Edits to a nanobody directed against the heme-degrading monooxygenase HmoA

The target was HmoA from Thermosporothrix, possibly a single domain of it, with the sequence: MFIMQASFEVARQFEDRMQAKYRKDREAIKEAEGNIAYECWRREHDTTVEYVFVSKWEQEADFKKWISRDAHKQEHREQIQRRRAGEDDGFSVKKVLHSFELFV

The starting binder was a nanobody of 126 residues: QVQLVESGGGLVQAGGSLRLSCAASGNSFLVYEMGWYRQTPGSQRELVATILRLRGGSAGNTNYVDSVKGRFTISGDNAKNTVYLQMSSLKPEDTAVYYCNLEDLYDPDINPEDYWGQGTQVTVSS

Numbering runs sequentially along each chain rather than by an antibody scheme. The site spanned target helices and strands, with a nonpolar area around M4, A6, F8, F63, I67 and L97 and basic residues including K73, R77, R83, R84 and K95. All three binder CDRs reached it. Every structure and binding effect described here was computed, not measured. Each mutant was built on and compared with the current lead, initially the starting binder.

The first mutant changed E to P at position 33 in CDR1 and D to S at position 107 in CDR3. E33 had formed salt bridges with the target's K73 and R77, and D107 with its K95. The computed result was weaker binding. No reliable complex emerged, but the loss of acids facing basic residues was a plausible cause.

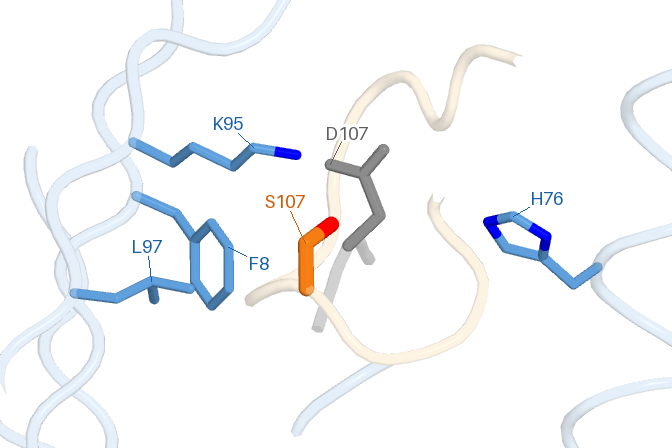
D107S overlaid on the earlier pose near target F8, H76, K95 and L97, with the old side chain gray, the new one orange and target residues blue. Throughout, dashed lines are the polar contacts of just the one model drawn; a bond that most other predictions lack is treated as absent in the text.

The next mutant changed D to Q at position 109 and N to W at position 111, both in CDR3. D109 had bonded to target K24 and H72 while lying near the like charges of D25 and E75; N111 had hydrogen-bonded to R83 beside F91 and V93. Introducing the pair left predicted affinity about unchanged. Q109 hydrogen-bonded to E75, and W111 rested against R83, F91 and V93. Relieved repulsion and added surface may have offset the lost bonds.

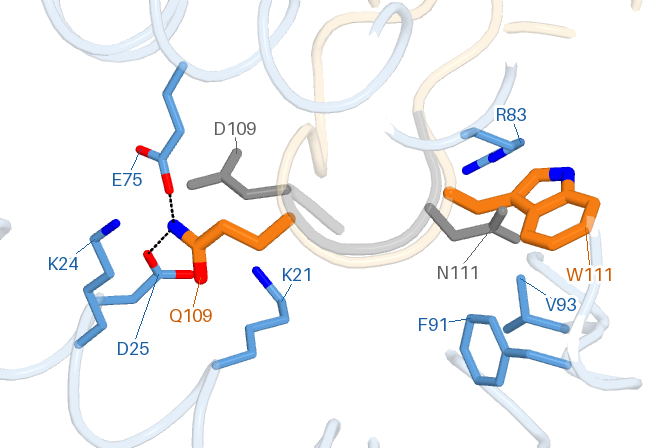
D109Q and N111W with target K24, D25, E75, R83, F91 and V93.

Two CDR3 residues were then enlarged, L to W at position 105 and I to F at position 110. The backbone of L105 had bonded to target H72, and I110 had touched R17 and F91. In the predictions, this mutant looked like a draw. Its placement was too uncertain to show what either ring did.

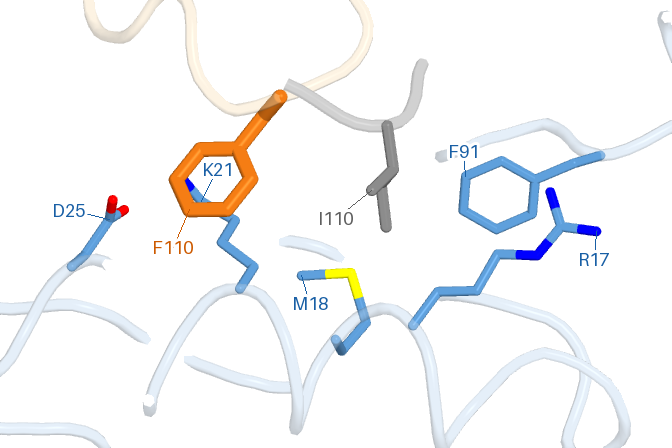
I110F overlaid on the earlier pose near target R17, M18, K21 and F91.

Another mutant changed L to A at position 54 in CDR2 and D to P at position 114 in CDR3. L54 had leaned on target E60 and K64, while D114 had touched I80 and paired with R84. Computation indicated weaker binding. Without a dependable structure, lost contact surface and a lost salt bridge both remained possible explanations.

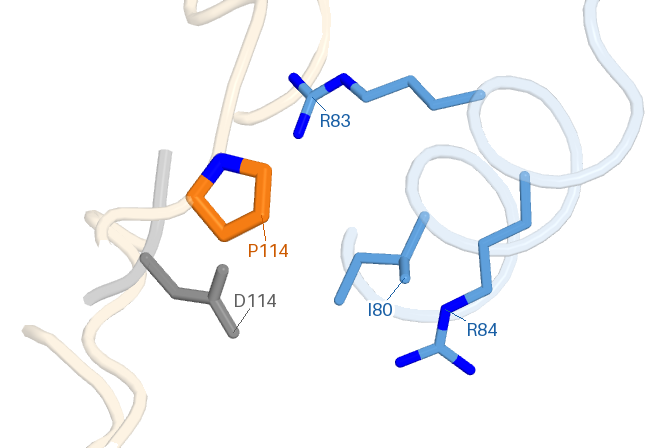
D114P with target I80, R83 and R84.

Next came D to E at position 107, the partner of target K95, and I to W at position 110, beside target R17 and F91. These edits left predicted affinity much as it was. They preserved an acid and a hydrophobic residue, but the model could not place the binder reliably.

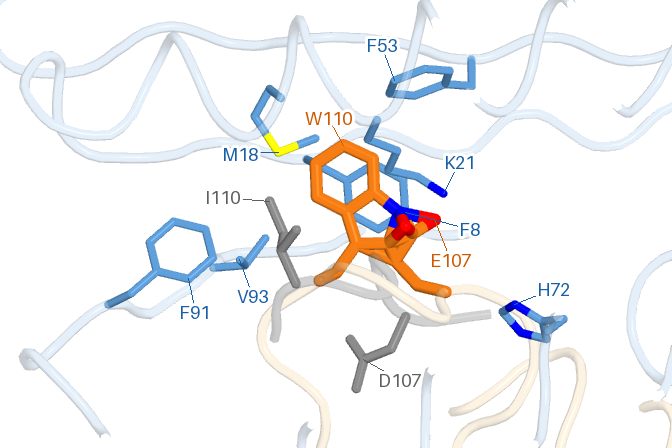
I110W and D107E overlaid on the earlier pose near target F8, M18, K21, F53 and F91.

The following mutant changed L to E at position 30 in CDR1 and P to G at position 108 in CDR3. L30 had touched target M4, L97 and H98, and P108 had touched F8 and V93. The pair looked like a predicted improvement and became the current lead. E30 retained only L97 and G108 made little contact, but binder L105 now met target I67 and H72, and I110 reached F8. Glycine may have let the loop settle differently, although neither edit was tested alone.

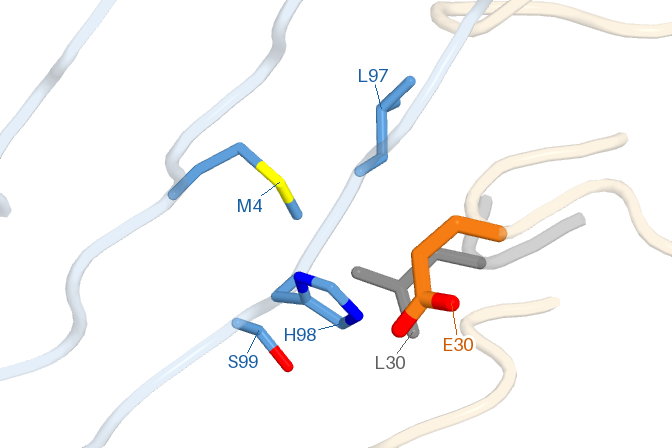
L30E with target M4, L97, H98 and S99.

G to D at position 56 in CDR2 was then combined with D to L at position 109. G56 had no consistent partner, whereas D109 now formed a salt bridge with target K21 and hydrogen bonds with H72 and H76. Computed binding was much weaker. No trustworthy pose was found, but leucine could have made none of those side-chain bonds.

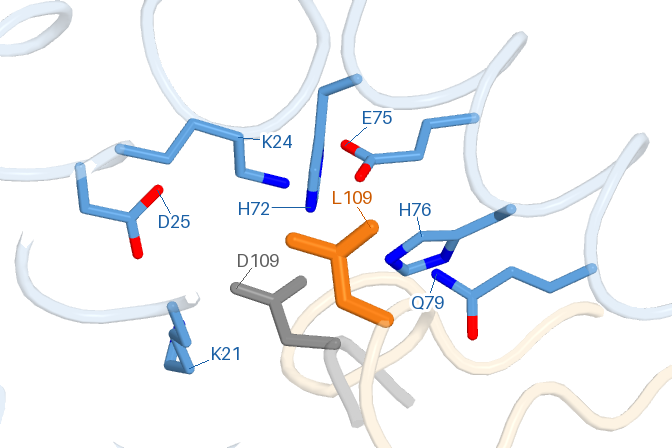
D109L overlaid on the earlier pose near target K21, D25, H72 and H76.

In CDR3, Y to F at position 106 was paired with P to D at position 112. Y106 had lain among target M4, A6, F63, I67 and L97; P112 had rested on H76, Q79 and I80, with its backbone bonded to R83. The edits greatly decreased predicted affinity. The complex was poorly defined, so neither the missing hydroxyl nor the replacement of a rigid ring by a charge could be singled out.

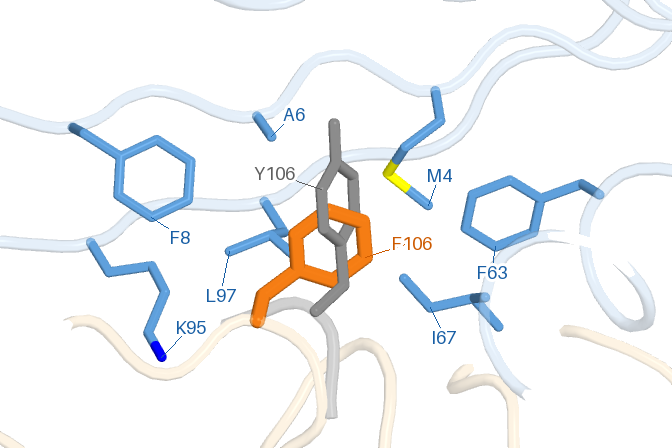
Y106F with target M4, A6, F63, I67 and L97.

The next mutant changed I to F at position 110 and D to N at position 114. I110 had contacted target F8, M18, K21 and F91, and D114 had paired with R84. This looked like an advance in the predictions, and it became the current lead. F110 kept those neighbours and added F53, while N114 held R84 by a hydrogen bond. The ring plausibly filled an aromatic pocket better. I110F had earlier been part of a neutral pair, so its partner edit or the altered loop may have mattered.

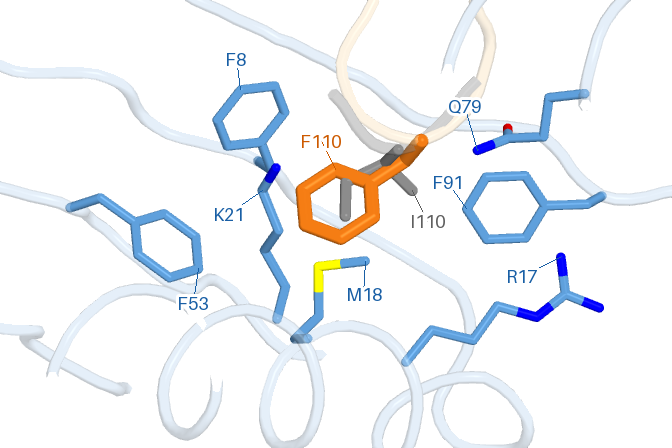
I110F with target F8, M18, K21, F53 and F91.

D to E at position 107 was next joined with D to L at position 109. D107 now touched target L97 and bonded to K95 through its backbone, while D109 held K21, H72 and H76. Computation gave much weaker binding. E107 moved to F8, L109 only grazed F91, and binder Y106 lost target M4 and F63. Both mutants carrying D109L had fared badly, suggesting that this position needed polar bonds, which the tolerated glutamine could still supply.

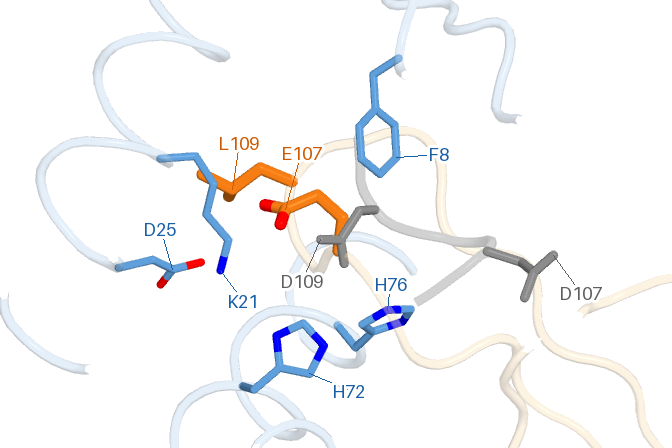
D109L and D107E with target F8, K21, D25, H72 and H76, the old binder overlaid on the new pose.

Another mutant changed Y to F at position 106, in the target's nonpolar area, and E to D at position 113, which paired with target R83 and R84. Introducing them sharply lowered predicted affinity. D113 kept both salt bridges, but F106 lost M4 and F63. This pointed toward the tyrosine, whose hydroxyl may have helped seat the ring, without isolating it.

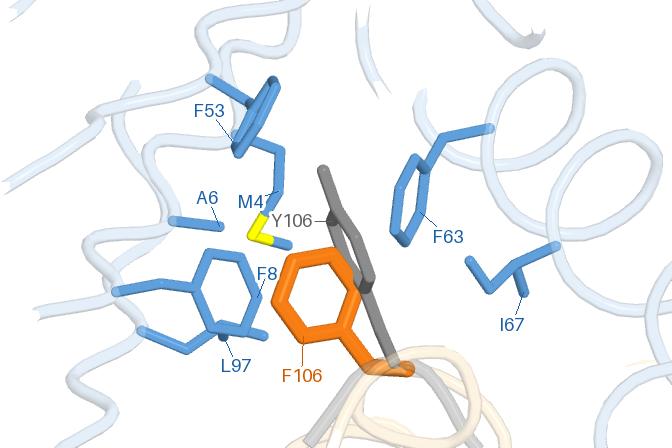
Y106F with target M4, A6, F8, F63, I67 and L97.

A broader mutant changed L to Y at position 52 in CDR2, L to S at position 105, D to K at position 107 and P to I at position 112. The leucines had shared target I67, D107 had bonded to K95, and P112 had rested on I80. As modelled, it was a large step backward. No credible pose emerged; disrupted hydrophobic contacts and a positive charge near K95 were both possible causes.

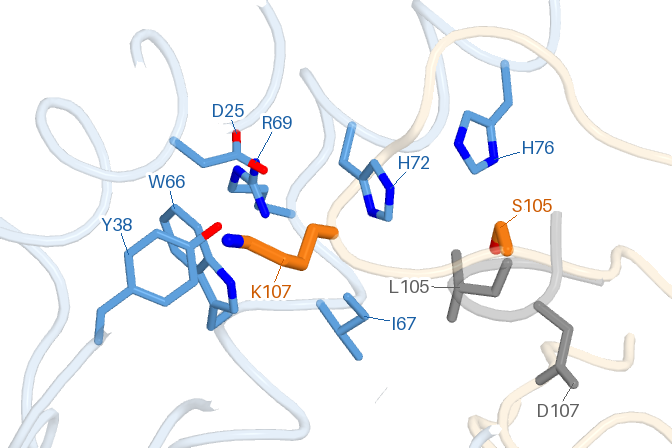
D107K and L105S overlaid on the earlier pose near target D25, W66, I67, H72 and H76.

The following edits were E to D at position 33, E to Q at position 103 in CDR3, Y to Q at position 106 and N to K at position 111. The glutamates had paired with target K73 and R77 respectively, Y106 had occupied the nonpolar area, and N111 had bonded to K95. Computed binding was far weaker. The structure was unreliable, but the edits removed an aromatic ring and made the binder more positive against a basic surface.

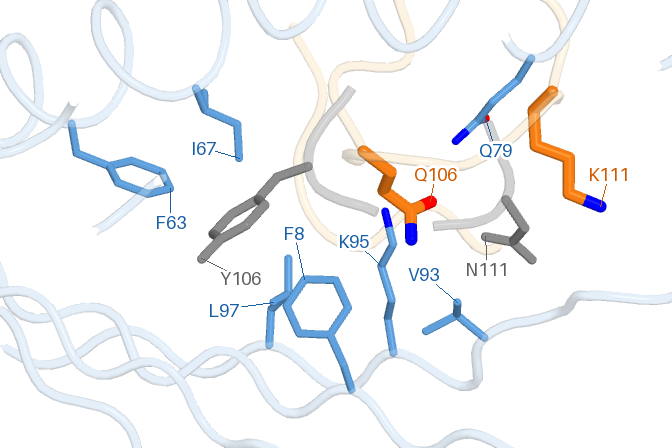
Y106Q and N111K with target F8, F63, I67, V93, K95 and L97.

E to T at position 30, beside target L97, was then combined with Y to D at position 106, in the nonpolar area. The edits decreased predicted affinity. T30 still touched L97, but D106 lost M4, A6, F8, F63 and I67. A short acid probably could not stand in for tyrosine, though the contacts did not explain why the decline was milder than in the Y106F mutants.

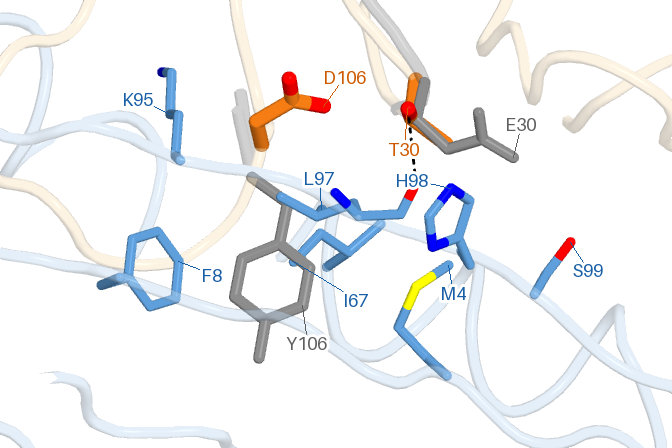
Y106D and E30T with target M4, F8, I67, K95 and L97.

The next mutant changed E to I at position 30, L to R at position 105, D to G at position 107 and N to D at position 114. The old residues had contacted, in turn, target L97, I67 with K73, K95 with L97, and I80 with R84. The prediction was a major setback. I30 kept L97, G107 kept the backbone bond to K95, and D114 regained its salt bridge. R105 bonded to H76, but binder V31 lost target M4, and S58 lost E60. Arginine beside K73 may have been unfavourable despite its added bonds.

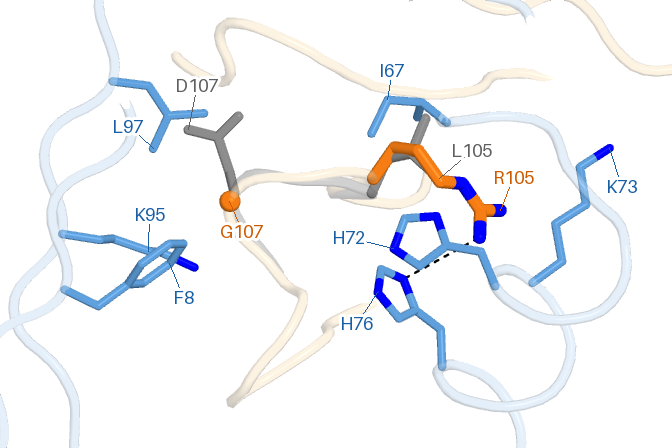
L105R and D107G with target I67, H72, K73, H76 and K95.

F to E at position 110 was then paired with P to S at position 112. F110 had filled the pocket by target F8, F53 and F91, and P112 had rested on H76, Q79 and I80. Computation gave much weaker binding. E110 formed a salt bridge with R17 but left F8, M18, K21 and F53, while S112 lost Q79. The new charge pair apparently could not repay the lost packing.

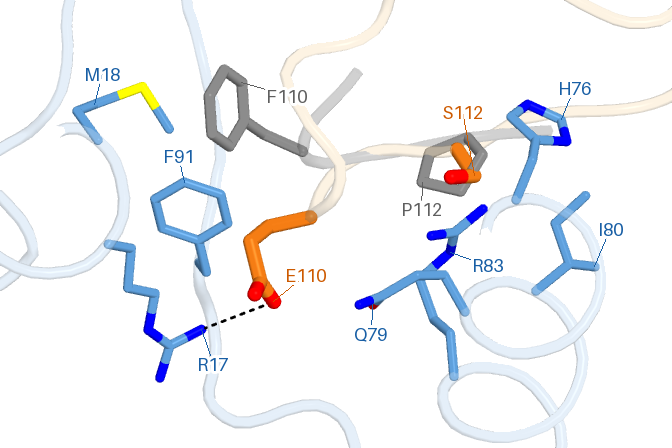
F110E and P112S with target R17, M18, H76, Q79, I80 and F91.

Another mutant changed E to G at position 33, the partner of target K73, and P to G at position 112, beside target I80. These edits greatly reduced predicted affinity. No pose could be trusted, but glycine would have removed a salt bridge at one position and rigidity at the other.

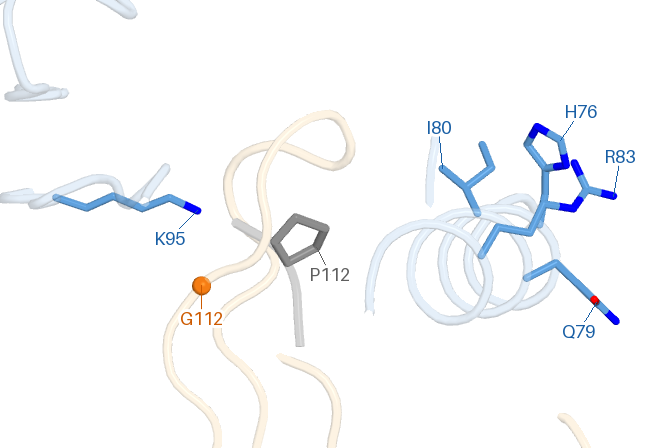
P112G with target H76, Q79, I80 and R83.

E to Q at position 30, beside target L97, was combined with P to M at position 112, against target H76, Q79 and I80. The modelled mutant looked like a large step backward. Its complex was again uncertain. Acidic, polar, tiny and hydrophobic replacements for P112 had all accompanied large declines, suggesting that proline's backbone constraint mattered, although it was never changed alone.

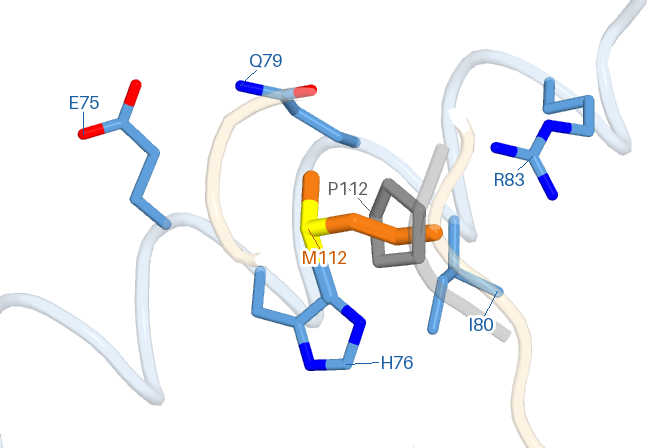
P112M with target H76, Q79, I80 and R83.

A further mutant changed S to D at position 28 in CDR1, R to L at position 53 in CDR2, D to G at position 107 and N to D at position 114. S28 and R53 had no lasting partners; D107 had contacted target K95 and L97, and N114 had bonded to R84. Computed binding was tighter, and these edits were retained. G107 kept the backbone bond to K95, D114 paired with R84, and binder L54 gained target F63, while D28 and L53 made no stable contact. A more negative binder may have suited the basic site. D107G and N114D had also appeared in a much poorer mutant, so their effect could not be separated from the accompanying edits.

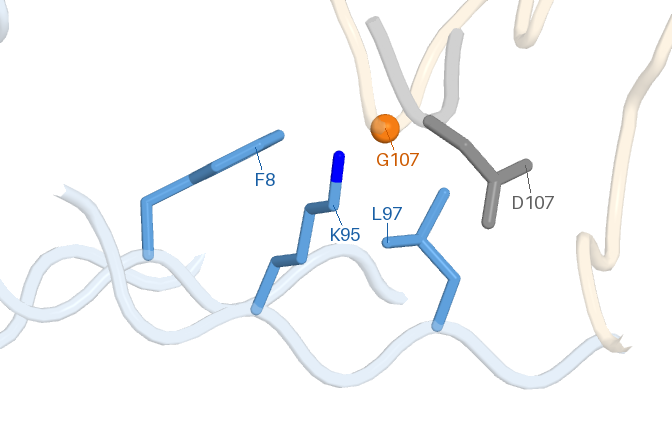
D107G with target F8, K95 and L97.

This mutant was the best overall, with a confidently modelled interface and predicted binding far stronger than at the start. It carried S28D, L30E, R53L, D107G, P108G and I110F, with position 114 returned to aspartate.

Its sequence was: QVQLVESGGGLVQAGGSLRLSCAASGNDFEVYEMGWYRQTPGSQRELVATILLLRGGSAGNTNYVDSVKGRFTISGDNAKNTVYLQMSSLKPEDTAVYYCNLEDLYGGDFNPEDYWGQGTQVTVSS

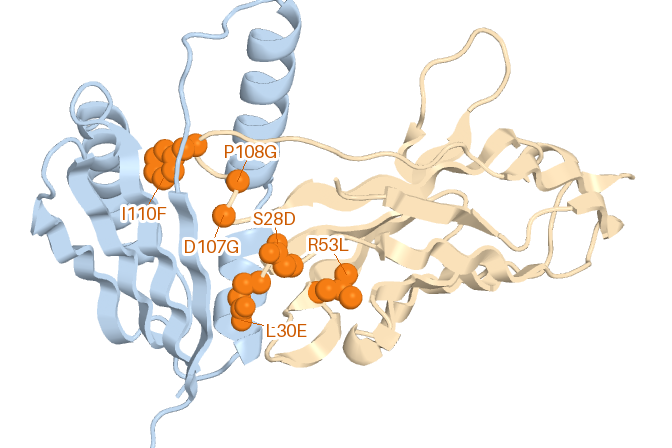
The whole final complex, with the target pale blue, the binder pale orange and side chains differing from the start as orange spheres.

The predictions favoured hydrophobic anchors bordered by acids, though edits always came in groups. The anchors were binder Y106 against target M4, A6, F63, I67 and L97; F110 against F8, M18, F53 and F91; and P112 against H76, Q79 and I80. Binder leucines 52, 54 and 105 covered the helix around target K64 and I67. Around them, binder E33, D104, D109 and D114 paired with target K73, K95, K21 and R84 respectively, while glycine was accommodated at positions 107 and 108. The predictions argued against replacing Y106, even with phenylalanine, or P112 or E33, and against leucine at 109, an acid at 110 or added positive charge in CDR3.